# Substitutions in a minibinder against an SCP2 sterol-binding domain-containing protein

The target is an SCP2 sterol-binding domain-containing protein from Mesangiospermae.

Target sequence: MASSDLKSAALMDQMKAHFSTDAGKAITKKIGLVYQINIAPKKIGFNEEIYVVDLKKGEVTKGPYEGGKPDATFSFTDADFIKIATGKMNPQFAFMRGAMKVKGSLSAAQKFTPDIFPKPSKM

Starting binder sequence: DEDFDRVFSPELRAAMRREFMALQERAERRYGPGSPALRAVSDANFNRLMKEYKERALRARAAQ

Modelled complex:
Amino acid sequence: MASSDLKSAALMDQMKAHFSTDAGKAITKKIGLVYQINIAPKKIGFNEEIYVVDLKKGEVTKGPYEGGKPDATFSFTDADFIKIATGKMNPQFAFMRGAMKVKGSLSAAQKFTPDIFPKPSKM
Amino acid sequence: DEDFDRVFSPELRAAMRREFMALQERAERRYGPGSPALRAVSDANFNRLMKEYKERALRARAAQ
Repeated sequence: MASSDLKSAALMDQMKAHFSTDAGKAITKKIGLVYQINIAPKKIGFNEEIYVVDLKKGEVTKGPYEGGKPDATFSFTDADFIKIATGKMNPQFAFMRGAMKVKGSLSAAQKFTPDIFPKPSKM
Repeated sequence: DEDFDRVFSPELRAAMRREFMALQERAERRYGPGSPALRAVSDANFNRLMKEYKERALRARAAQ
């Protein structure tokens, strides 16, 4: 399956474009880490699609990280990732509720911030 | 650098979740859902609890 049925695929494209903006370049420079993001259609751990958010290079790719181990890995359902990326769910809240699962370096994981997503222009 | 799963065991995460949700419930009653004041308090509570539970977990491991 080369294409994605996940709604989050469009958000990954928006994130890639975000990294070309002044705000996006600032956040990639500030974090400078490699994150893996696993998106499940309905239940974490099942039928996940893998994305790599490379904040060293400002790139977003589909598939496992080819440069070794990512610094941290985050897992979400498609619906919850969309809520987090669009500002409808606080990432800290998502972690506490289990809507976001975390693995890898503790220090790398703590740098995760909604600033990696483009901001809505009106709130 | 510490691995996230070694620091935040499932039991520790459950305890932190219970405390955070209790604080969140009180904050929602005080400031109302969806307010900027609630968001600020929630972020502060989260950051404080993460720091406290991380420090507690790391001290417990060092004492072993």

Every structure and outcome here is computed, and none comes from a binding experiment.

## 1. R13E + F20Y

R13E + F20Y is predicted to stabilize the complex and becomes the parent. In the binder's first helix, E13 only grazes target F95, where arginine rested, while Y20 keeps target M96 but lets go of F93. Binder R17 gains a hydrogen bond to the F95 backbone, binder M50 reaches M96, and binder F46 loses F95. Neither substitution can be credited alone.

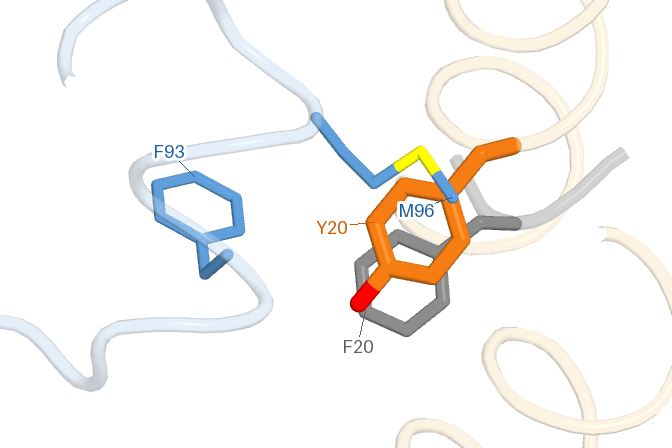
F20Y beside target F93 and M96, with the old side chain gray, the new one orange and target residues blue. Dashes in these pictures mark polar contacts in a single prediction; a bond that most other predictions lack is treated as absent in the text.

## 2. D3H + F46N

Predicted affinity is much lower with D3H + F46N, so the parent stays. Its D3, in the N-terminal loop, forms a salt bridge with target K69, and its F46, in the second helix, lies against target Q92 and M96. The variant cannot be placed reliably, and either substitution could be responsible.

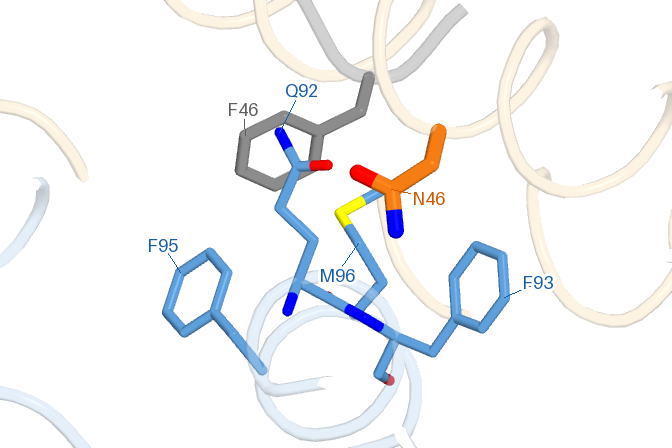
F46N with target Q92, F93, F95 and M96.

## 3. F46N

F46N alone is predicted to destabilize the complex severely and is dropped. Again no dependable binding mode emerges, even with binder D3 intact. A small polar amide probably cannot replace the ring that covers target Q92 and M96.

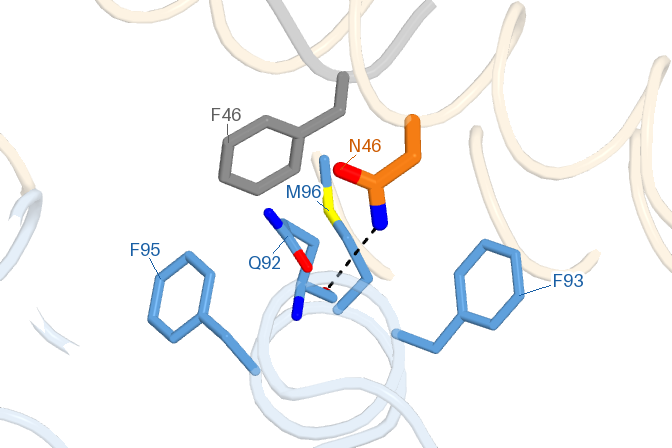
F46N near target Q92, F93, F95 and M96.

## 4. D1N + D5M + E13P

D1N + D5M + E13P sharply lowers predicted affinity and is not kept. In the parent, D1 hydrogen-bonds to target S105 and S107, while D5 and E13 make only glancing contacts. The variant's placement is uncertain. Proline may disturb the first helix, but its effect cannot be separated from the loss of loop charges.

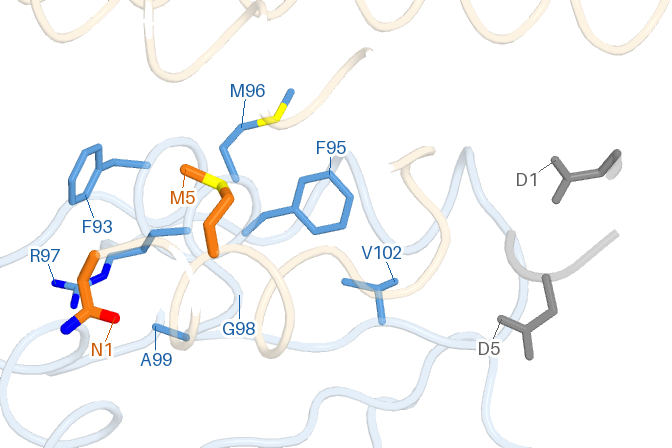
D1N + D5M overlaid on the parent's pose, with target F93, F95, M96, R97 and V102.

## 5. D3H + D5L

With D3H + D5L, predicted affinity falls far below that of the parent, which stays. The variant gives up the acid paired with target K69 and puts a hydrophobic side chain where binder D5 skimmed target V102 and K103. Without a trustworthy model of the complex, the cause remains open.

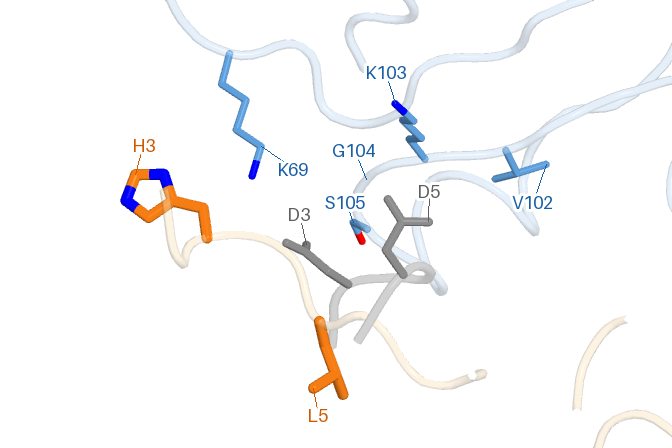
D3H + D5L overlaid on the parent's pose, with target K69 and V102 through S105.

## 6. D3T + D5E

D3T + D5E gives higher predicted affinity and is carried forward. Binder T3 still touches target G104 but has no salt bridge to K69, so that pairing is dispensable here. Binder E5 now lies along target K103 and hydrogen-bonds to the G104 backbone. Glutamate's extra reach plausibly helps, though it is not tested alone.

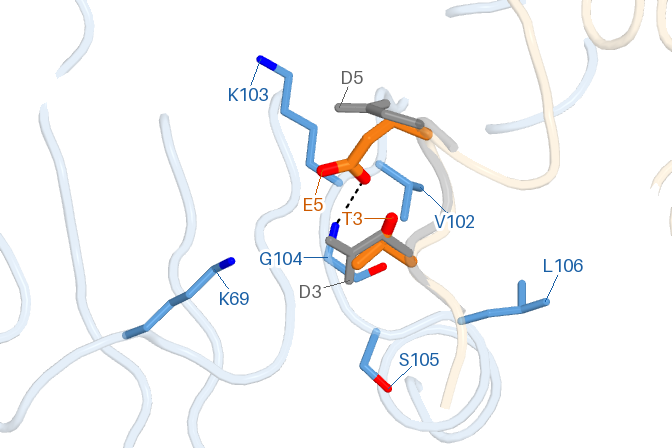
D3T + D5E with target K69 and V102 through L106.

## 7. R17L

R17L is predicted to destabilize the complex greatly and is discarded. The parent's arginine leans on target M96 and hydrogen-bonds to the F95 backbone. Leucine offers hydrophobic surface but no side-chain donor, which may be why the variant finds no well-defined position on the target.

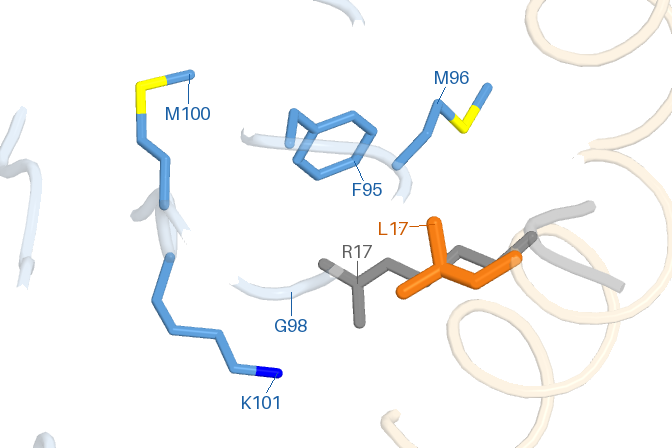
R17L with target F95, M96, G98, M100 and K101.

## 8. D1E + Y20F

Predicted affinity is lower for D1E + Y20F, so the parent keeps D1 and Y20. Binder E1 preserves the hydrogen bond to target S107, and binder F20 regains target F93 while holding M96. These contacts do not explain the decline.

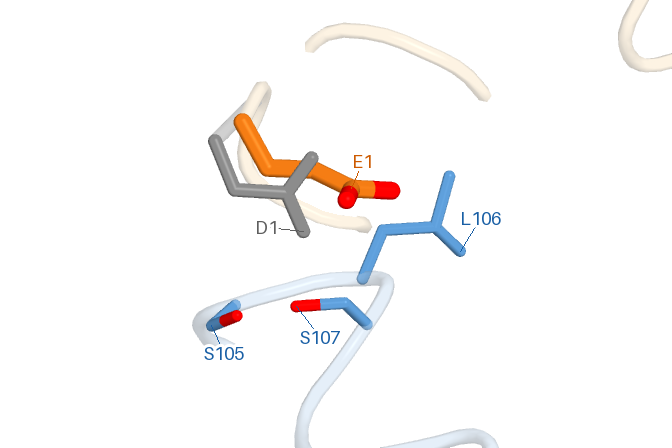
D1E with target S105, L106 and S107.

## 9. R17E + F46I

R17E + F46I brings a large drop in predicted affinity and is set aside. It replaces two binder residues that rest on target M96, and no reliable arrangement results. Glutamate cannot donate arginine's hydrogen bond, and isoleucine lacks phenylalanine's flat face; either or both may matter.

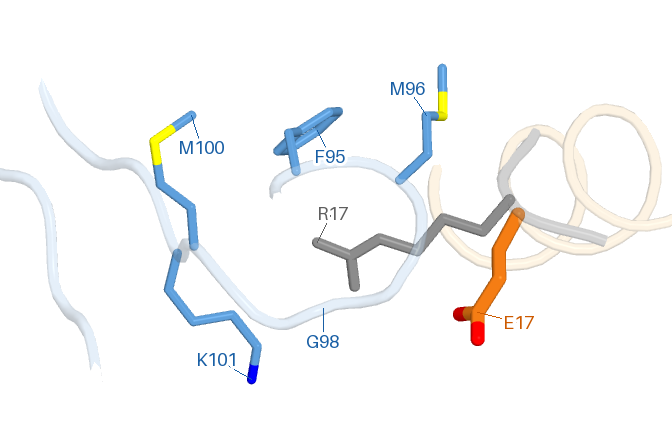
R17E overlaid on the parent's pose, with target F95, M96, G98, M100 and K101.

## 10. R6E + R17S + A44R

R6E + R17S + A44R is predicted to stabilize the complex and takes over as parent. Binder S17 hydrogen-bonds to the backbone of target M96, where arginine used F95. Given the leucine and glutamate variants, a donor here seems more important than bulk. Binder positions 6 and 44 make no lasting target contact before or after, but may still contribute.

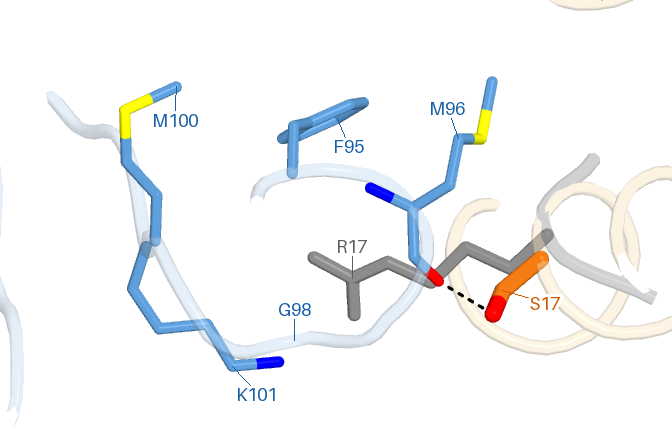
R17S with target F95, M96, G98, M100 and K101.

## 11. M16F + E28F + M50Q

For M16F + E28F + M50Q, predicted affinity is far lower, and the parent stands. Its M16 sits against target F95 and M96, its M50 meets M96, and its E28 is outside the interface. The variant has no convincing bound structure. Flexible, nonpolar methionines may suit this patch better than a rigid ring or an amide.

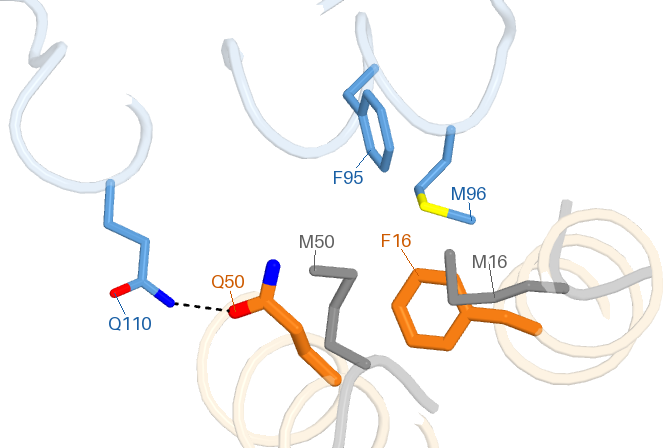
M50Q + M16F with target F95, M96 and Q110.

## 12. F4W + Y20Q

F4W + Y20Q is predicted to destabilize the complex strongly and goes no further. In the parent, F4 nestles among target F95, V102, K103 and L106, and Y20 covers target M96. Tryptophan may be too large, or glutamine a poor substitute for a ring, but the variant's geometry is too uncertain to tell.

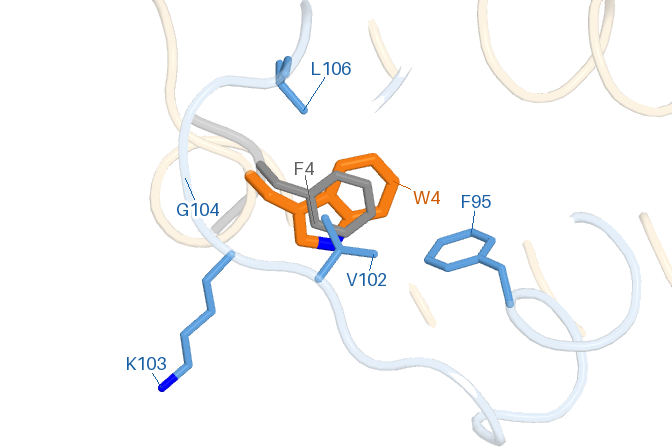
F4W with target F95, V102, K103, G104 and L106.

## 13. A57G

A57G raises predicted affinity and joins the parent. This position in the binder's second helix has no persistent target contact with either residue. Elsewhere, binder E13 loses its contact with target F95, which leaves the gain unexplained.

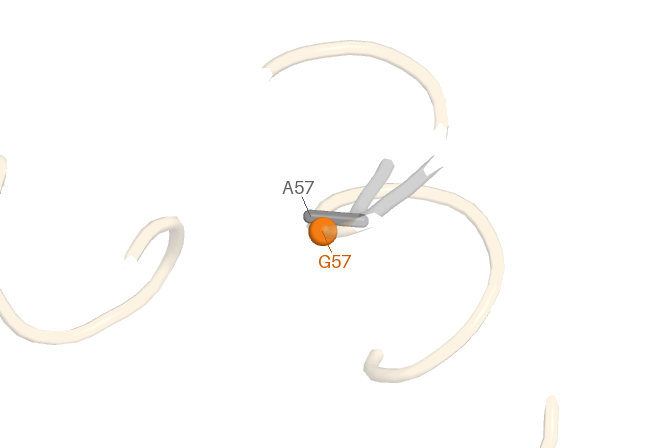
A57G, with no target residue near enough to draw.

## 14. D43A

D43A leaves predicted affinity essentially unchanged and is not adopted. Aspartate and alanine at this second-helix position both just brush target Q92, suggesting that the carboxylate adds little.

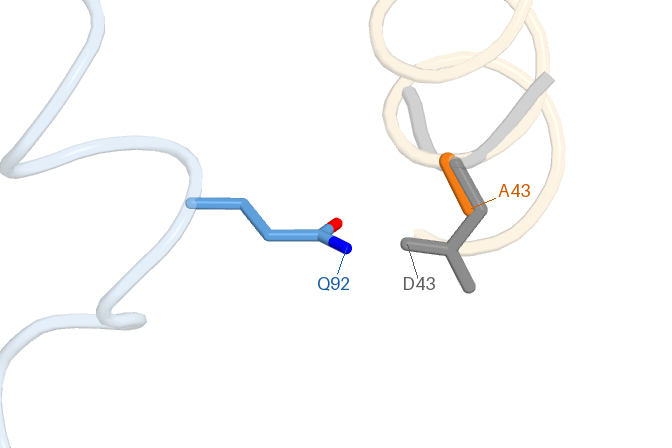
D43A with target Q92.

## 15. F4A + E5A + R39H

Predicted affinity is lower with F4A + E5A + R39H, so the parent is retained. Binder A4 keeps the main-chain hydrogen bond with target G104 and still touches V102, but loses F95, K103 and L106. Binder A5 gives up K103 and G104, and binder H39 loses a faint contact with target N90. Binder M50 picks up F95, apparently too little to compensate.

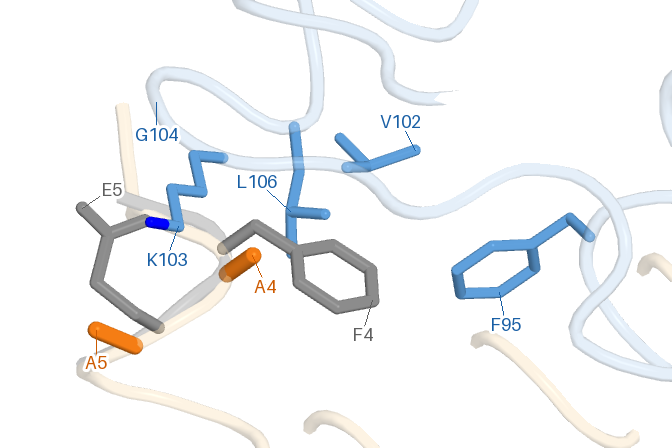
F4A + E5A with target F95, V102, K103, G104 and L106.

## 16. F4L + M16F + M21A

F4L + M16F + M21A is predicted to destabilize the complex heavily and is rejected. Binder L4 keeps phenylalanine's contacts except target K103. Binder A21 loses target F93 and R97 and only skims M96, while binder F16, F46 and M50 all part from M96, although M50 gains target F95. Uncovering M96 is a likely cost, but no single substitution can be blamed.

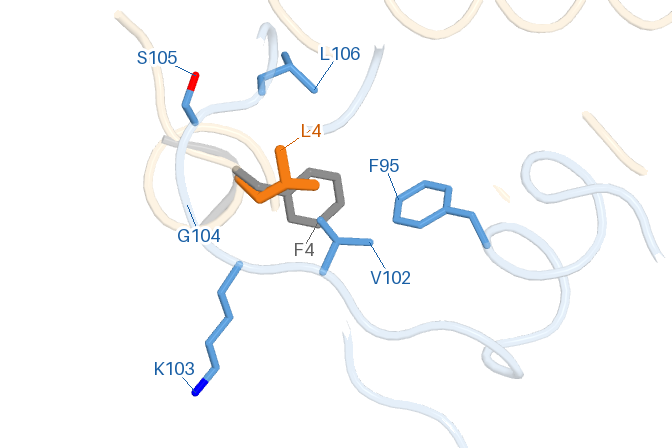
F4L with target F95 and V102 through L106.

## The final design and what the target wants

The best design is variant 13, which carries D3T + D5E + R6E + R13E + R17S + F20Y + A44R + A57G and has far higher predicted affinity than the start.

Final sequence: DETFEEVFSPELEAAMSREYMALQERAERRYGPGSPALRAVSDRNFNRLMKEYKERGLRARAAQ

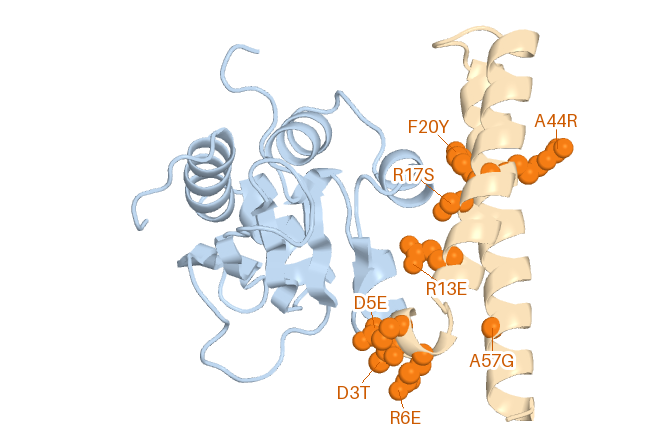
The final complex, with the target pale blue, the binder pale orange and substituted side chains as orange spheres.

The predictions favor a nonpolar cover over target F93, F95 and M96, built from binder M16, M21 and M50 and the rings of Y20 and F46. At binder position 17, they favor a side chain, such as serine, that can donate a hydrogen bond to the target backbone.

They also favor an N-terminal loop running along target V102 through S107. Binder E2 and F4 make main-chain hydrogen bonds, D1 and E5 add polar contacts, and the F4 ring lies among target F95, V102 and L106.

The clearest things to avoid are asparagine at binder position 46 and leucine at 17, each tested alone. Resizing binder F4, replacing its interface methionines or putting proline in its first helix also looks unfavorable, though that evidence comes only from combined substitutions.